Engineer: A tyrosine on a helix of the target, plant Luminal-binding protein 3-like, meets both helices of our 68-residue minibinder.

Target sequence: MVKEAEMFAEEDKKIKESINAKNRFENYVYNMKSTINDKDKLADKIESDDKEMMESALKEAMEWLDDNQKAEKEDFDEKLKELEQVCNPIIKKVYDKSGGARSPSESDDDDDNIHEL

Starting binder: HKKKKKKKKKLRRRIERLERMLSTLNNMFFNLLIKILSGDATEKTRKRAHRVAKMIDRVEARLERAQQ

Predicted starting complex, target first:
């Protein structure tokens, strides 16, 4: 009885972890896809080659998700990592090109915040 | 033999920590960037995005060195 209860609790934890990992993966995929196709967000700010690369990776991720709805946490985490390795550098590149240097005075805040006031 | 195995395990754990940190920072950064581009950003949001971008650069440099 106690041993069986511990086994069910362990299995229930594994299922919850898988659902949480699936949700993180789905959220990333759909939020990224929505953002790079929204003209008010990033659609017009991504170079065409970079956007094509992101769209290809997102399409592959969505197809995998359709076929793997009941995958384990480790499977979702691995797929998310693969997708992040493609998309995250491109997002950073967009920021760097559009205004990363637009706030150089803000980097000085780290030094001067104490004695300017 | 034992010394080499311990050193390799320590390096692998360092890489894993850096990768988790980088994943977290990139997720934070993406959300901040969306606010900036949507026009919903305060000056505090812009400063935070700049700081997170710099942290990402530092973590990436450390990760690159660790993987050499």
């Amino acid at each position: 009885m106690v041993k069986e209860a511990e086994m069910f609790a362990e299995e229930d934890k594994k299922i919850k972890e898988s659902i949480n990992a699936k949700n993180r993966f789905e959220n990333y995929v759909y939020n990224m896809k929505s953002t790079i196709n929204d003209k008010d967000k990033l659609a017009d700010k991504i170079e065409s080659d970079d956007k094509e690369m992101m769209e290809s990776a997102l399409k592959e991720a969505m197809e995998w998700l359709d076929d793997n709805q009941k995958a384990e946490k480790e499977d979702f985490d691995e797929k998310l990592k693969e997708l992040e390795q493609v998309c995250n550098p491109i997002i950073k590149k967009v920021y760097d090109k559009s205004g990363g240097a637009r706030s150089p005075s803000e980097s000085d805040d780290d030094d001067d915040n104490i004695h300017e006031l | 033999h034992k010394k080499k195995k311990k050193k390799k395990k320590k390096l692998r754990r360092r890489i894993e920590r850096l990768e988790r940190m980088l994943s977290t920072l990139n997720n934070m950064f993406f959300n901040l960037l969306i606010k900036i581009l949507s026009g919903d950003a305060t000056e505090k949001t812009r400063k935070r995005a700049h700081r997170v971008a710099k942290m990402i650069d530092r973590v990436e440099a450390r990760l690159e060195r660790a993987q050499q």

What surrounds that tyrosine?

Analyst: It is the target's Tyr95, near Ile91 and Lys92. The binder's first helix lays Phe29, Phe30, Leu33, Ile34 and Leu37 across the site, and its second adds Ala53 and Asp57. All structures here are computed, and outcomes reflect predicted interface quality, not measured affinity.

Engineer: The binder's Asn26, on the first helix, rests against the target's Asn88. What does N26Y do?

Analyst: It gives a better predicted binder, which becomes the working design. Tyr26 keeps Asn88 and also reaches the target's Lys92, probably because a broad ring can cover part of lysine's hydrocarbon stem. The binder's Ile56 now meets Lys92 too, though its Asp57 sits near the like-charged target Asp96.

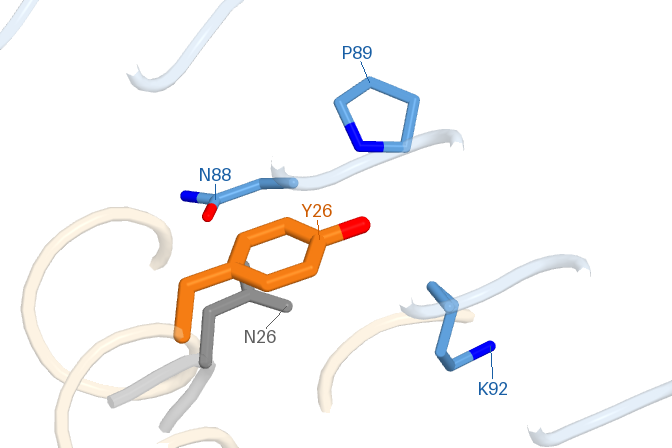
N26Y beside target Asn88, Pro89 and Lys92, with the old side chain gray, the new one orange and target residues blue. The close-ups each come from a single predicted structure, whose polar contacts are dashed; the text counts only contacts that most of the models share.

Engineer: And R51H, on the second helix? Arg51 only grazes the target's Asp111 and Ile114.

Analyst: Computed binding holds level, so the working design stays. His51 makes no lasting contact, suggesting that the arginine contributes little.

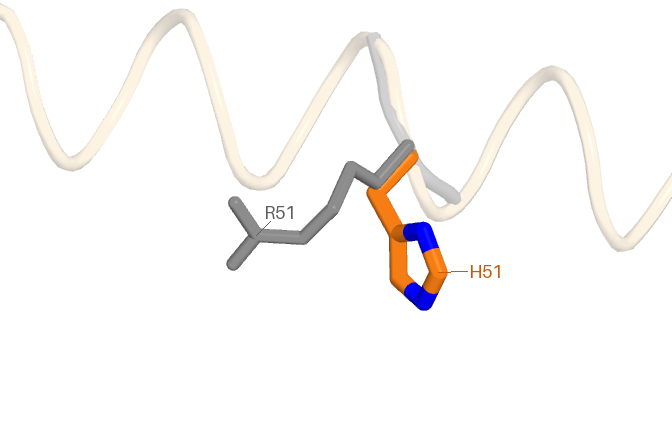
R51H, with the old binder laid onto the new pose and no target residue near enough to draw.

Engineer: Y26F removes the hydroxyl from the ring lying against the target's Asn88 and Lys92. What follows?

Analyst: No real predicted change, and Tyr26 stays. Phenylalanine keeps both partners, although the binder's Ile34 loses the target's Asn31. The ring seems to matter more than the hydroxyl.

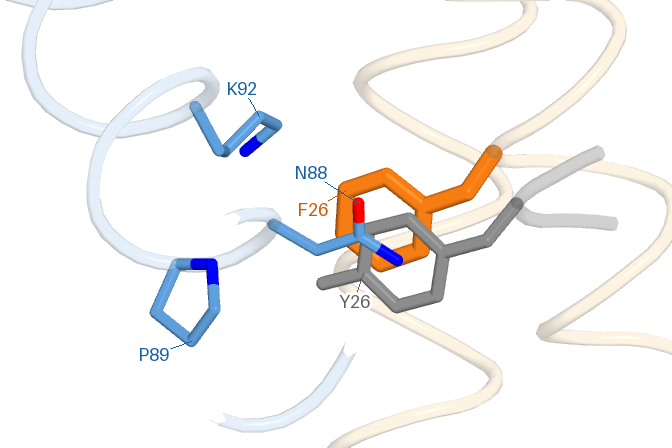
Y26F with target Asn88, Pro89 and Lys92.

Engineer: What about R51L, replacing the arginine that brushes the target's Asp111 and Ile114 with something nonpolar?

Analyst: The modelled interaction is about as strong, and the mutation is dropped. Leu51 finds no stable partner, the pose shifts, and the binder's Ile34 again leaves the target's Asn31.

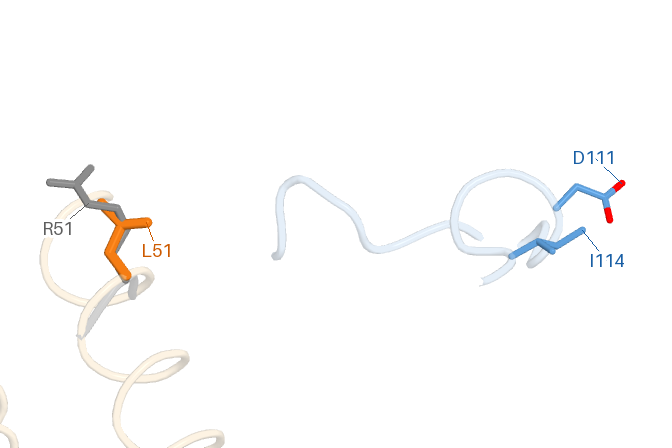
R51L with target Asp111 and Ile114.

Engineer: The binder's Asp57 forms a salt bridge with the target's Lys92, close to its Asp96. How does D57E fare?

Analyst: It is neither a predicted gain nor a loss, so Asp57 remains. The longer glutamate keeps the bridge and lies against Lys92, but is still near Asp96. In a shifted pose, the binder's Phe29 gains target Ile91 and its Phe30 gains Thr35 and Ile91, while its Ile34 and Ala53 lose target Asn31 and Lys92, respectively. These changes may cancel.

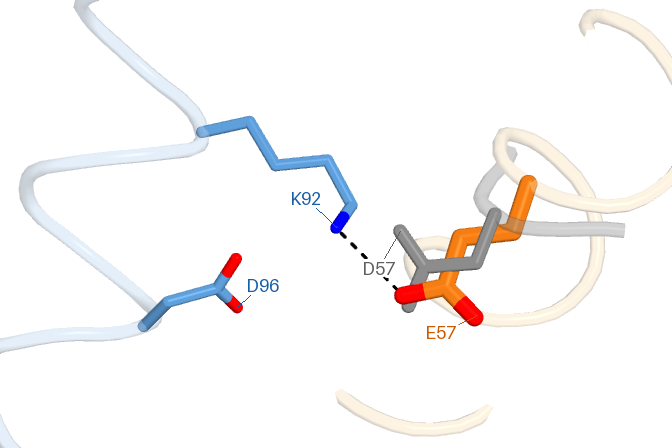
D57E with target Lys92 and Asp96.

Engineer: Next door, the binder's Ile56 leans on the target's Lys92. Does I56V matter?

Analyst: Computed binding hardly moves, and we keep isoleucine. Valine, one carbon smaller, still reaches Lys92.

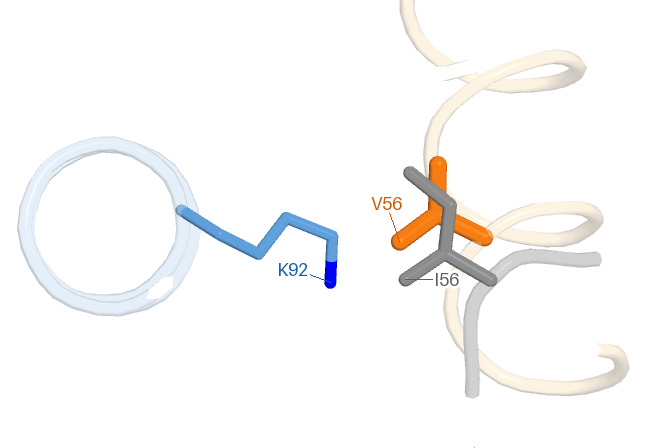
I56V with target Lys92.

Engineer: What if Arg51, with its faint contact to the target's Asp111 and Ile114, takes the mutation R51I?

Analyst: That is an equivalent predicted binder and is not carried forward. The pose moves, and isoleucine, like histidine and leucine, has no consistent hold on the target.

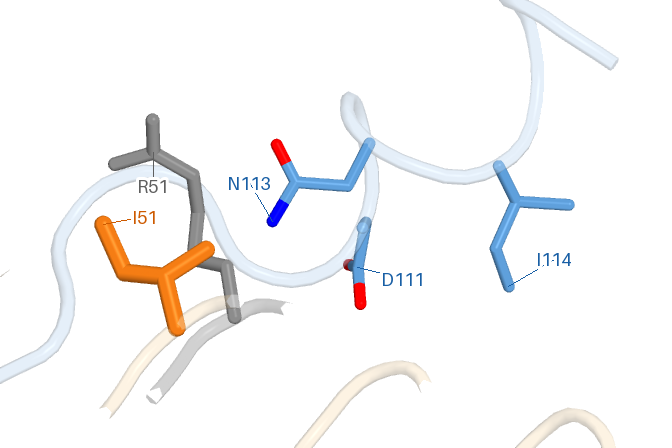
R51I with target Asp111, Asn113 and Ile114.

Engineer: The binder's Phe29 sits against the target's Lys92 and Tyr95. What comes of F29Y?

Analyst: A large predicted loss, so it is rejected. No reliable pose emerges, leaving no new contacts to read. One possibility is that the added hydroxyl crowds a tight spot or is buried without a hydrogen-bond partner.

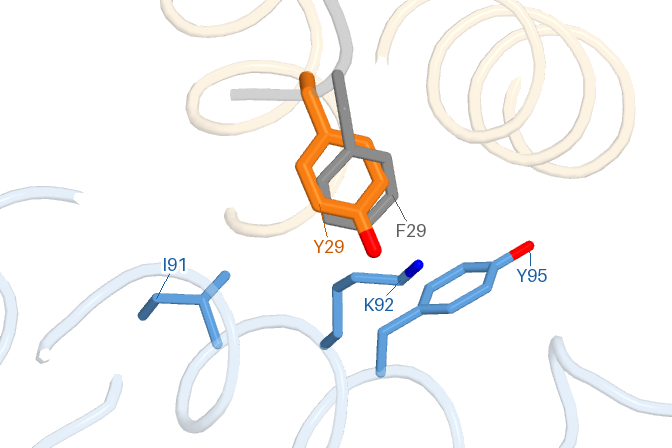
F29Y with target Ile91, Lys92 and Tyr95.

Engineer: Ala49, on the binder's second helix, just skims the target's Tyr95. And with A49M?

Analyst: The modelled interaction stays much the same, as does the working design. Methionine does settle against Tyr95, but the pose shifts and the binder's Ala53 loses the target's Lys92, perhaps trading one contact for another.

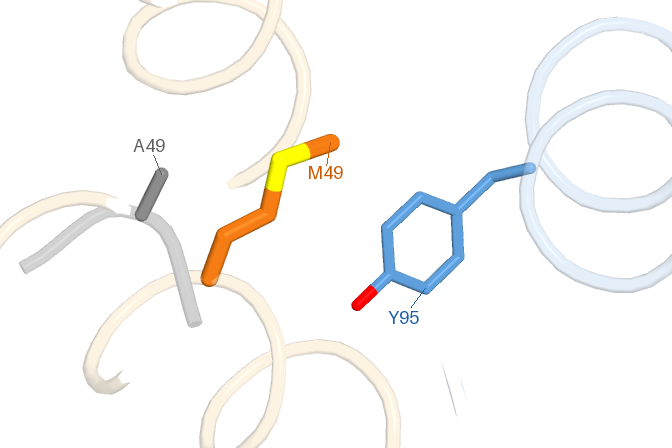
A49M with target Tyr95.

Engineer: The binder's Arg48 has no regular partner on the target. What does R48A show?

Analyst: Predicted binding is essentially unchanged, and Arg48 stays. Alanine has no partner either, so this positive charge appears dispensable.

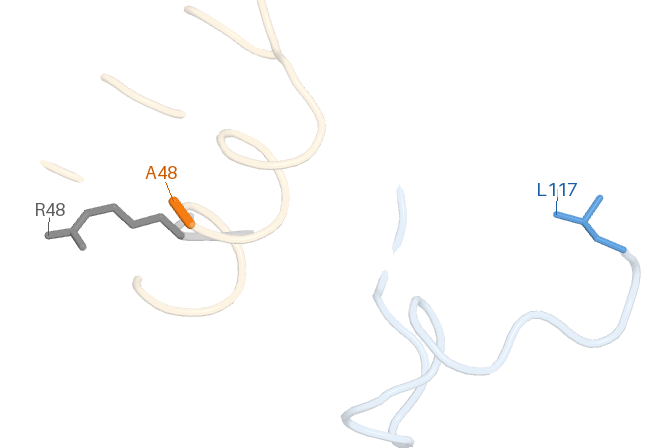
R48A with target Leu117.

Engineer: The binder's Glu19 starts out in a salt bridge with the target's Lys81, but only grazes it in the working design. How about E19S?

Analyst: Computed binding goes neither up nor down appreciably, and we retain Glu19. The short serine loses touch and the pose shifts. So loose a charge pairing probably adds little.

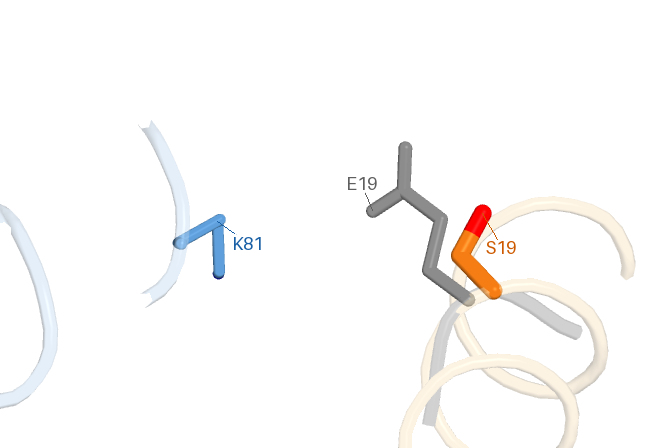
E19S with target Lys81.

Engineer: The binder's Met55 contacts Ile114, near the end of the target chain. What happens with M55F?

Analyst: It makes a comparable predicted binder and is set aside. The pose shifts and the ring meets the target's Leu117 instead, apparently an even exchange of nonpolar partners.

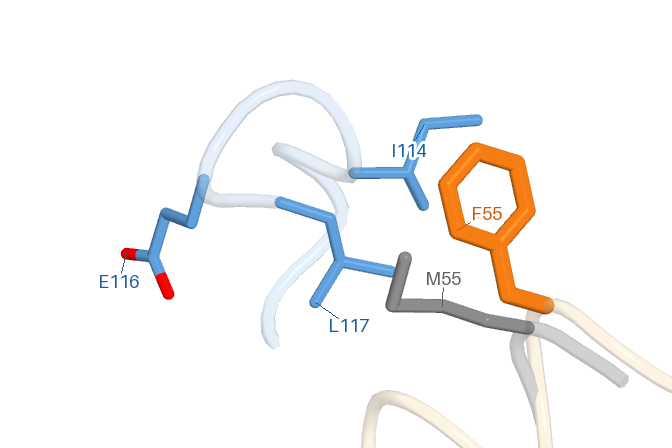
M55F with target Ile114, Glu116 and Leu117.

Engineer: F29L puts a branched side chain in place of the ring against the target's Lys92 and Tyr95. What is the result?

Analyst: The modelled interaction gets far stronger, and this becomes the working design. Leu29 keeps both partners while the pose shifts. The binder's Phe30 gains target Thr35 and Ile91, its Leu33 gains Leu42, and its Asp57 is no longer close to Asp96. The binder's Ile34 and Ala53 lose target Asn31 and Lys92, respectively.

A smaller nonpolar residue plausibly lets the helix seat better, which also fits the predicted loss with the larger, more polar tyrosine. The Phe30 contacts alone are unlikely to explain it, since D57E adds them without a predicted gain.

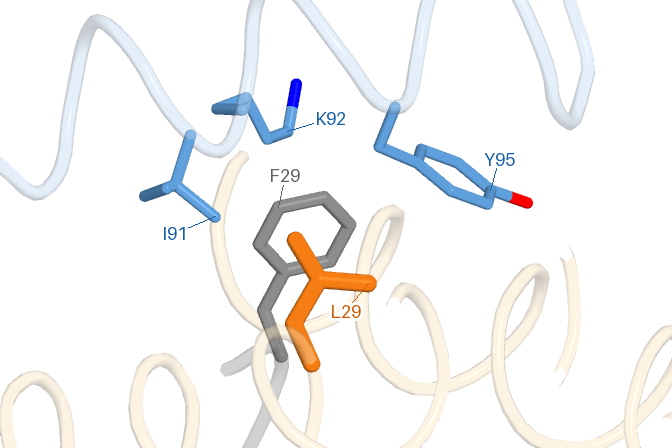
F29L with target Ile91, Lys92 and Tyr95.

Engineer: Leu22, on the binder's first helix, has no persistent target contact. Does L22R change anything?

Analyst: Computed binding is flat relative to the Leu29 design, which we keep. Arginine finds no partner either, so the position seems to lie outside the interface.

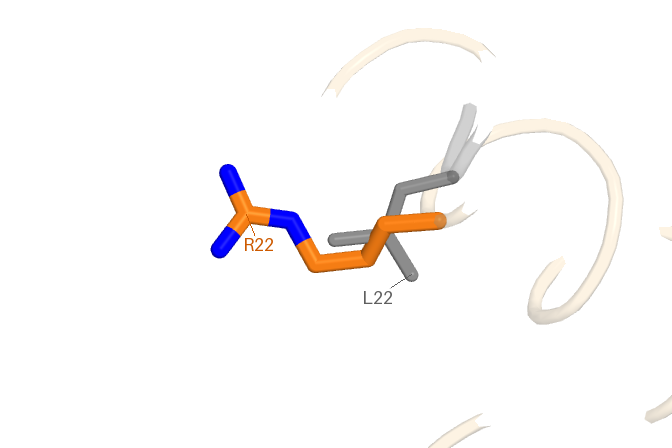
L22R, with no target residue near enough to draw.

Engineer: On the binder's second helix, Lys54 touches the target's Asn113. What about K54Q?

Analyst: There is no clear predicted gain or loss, and lysine stays. The neutral glutamine gives up that contact, which suggests it is worth little.

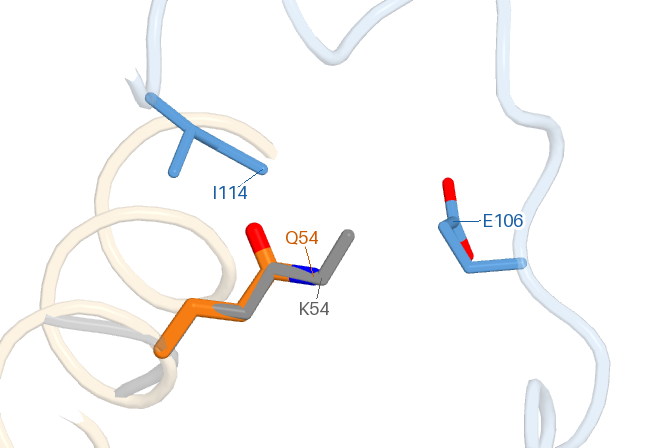
K54Q, with the old binder laid onto the new pose, beside target Glu106 and Ile114.

Engineer: And K54H, at that same lysine against the target's Asn113?

Analyst: The modelled interaction is about the same, so the working design stands. The pose shifts, and histidine, like glutamine, makes no durable contact.

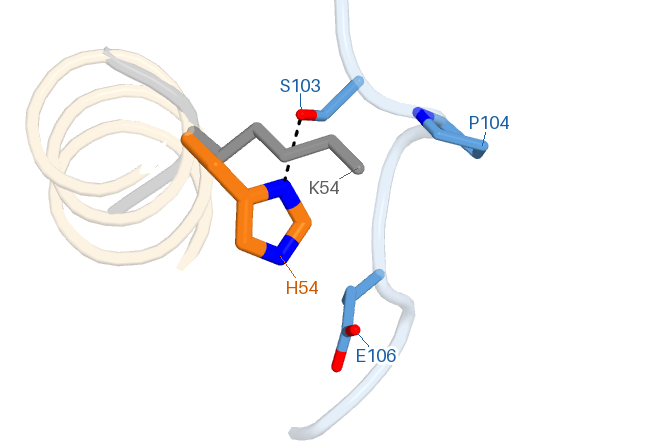
K54H, with the old binder laid onto the new pose, beside target Ser103, Pro104 and Glu106.

Engineer: Which design is best overall?

Analyst: The one carrying N26Y and F29L, a far better predicted binder than the start, with a confidently modelled interface.

Final binder: HKKKKKKKKKLRRRIERLERMLSTLYNMLFNLLIKILSGDATEKTRKRAHRVAKMIDRVEARLERAQQ

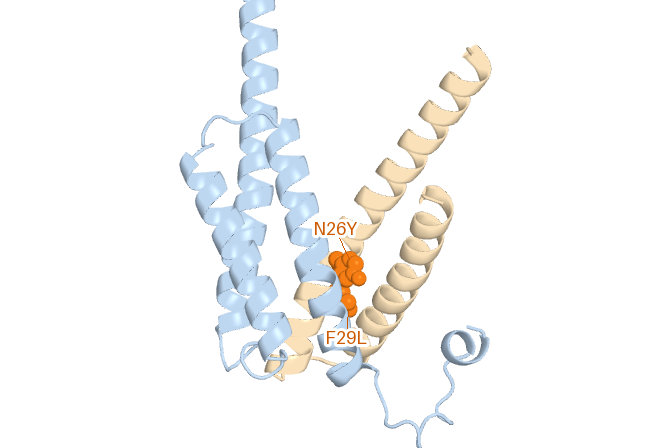
The whole final complex, with the target pale blue, the binder pale orange and the side chains that differ from the start as orange spheres.

Engineer: So what does this target want from a binder?

Analyst: The predictions favor a largely nonpolar helix face fitted around the target's Lys92 and Tyr95. Binder position 26 suits an aromatic ring, tyrosine or phenylalanine, spanning target Asn88 and Lys92. Position 29 suits the compact leucine much better than phenylalanine, and tyrosine is the residue to avoid there.

The binder's Phe30, Leu33, Ile34 and Leu37 extend that face over target residues including Met32, Thr35, Leu42, Ile91 and Val94. Its Ala53 and His50 meet Tyr95, the latter through a backbone hydrogen bond, and its Ser23 and Arg58 hydrogen-bond to target Glu84 and Asn113. None of these is mutated here, so their ideal side chains remain unknown.

Beside the target's Lys92, the predictions accept either isoleucine or valine at binder position 56 and either acidic residue at 57. The mutations tried at 19, 22, 48, 49, 51, 54 and 55 make little difference. Computed binding responds most to side-chain size and shape where the first helix meets the target's Asn88, Lys92 and Tyr95.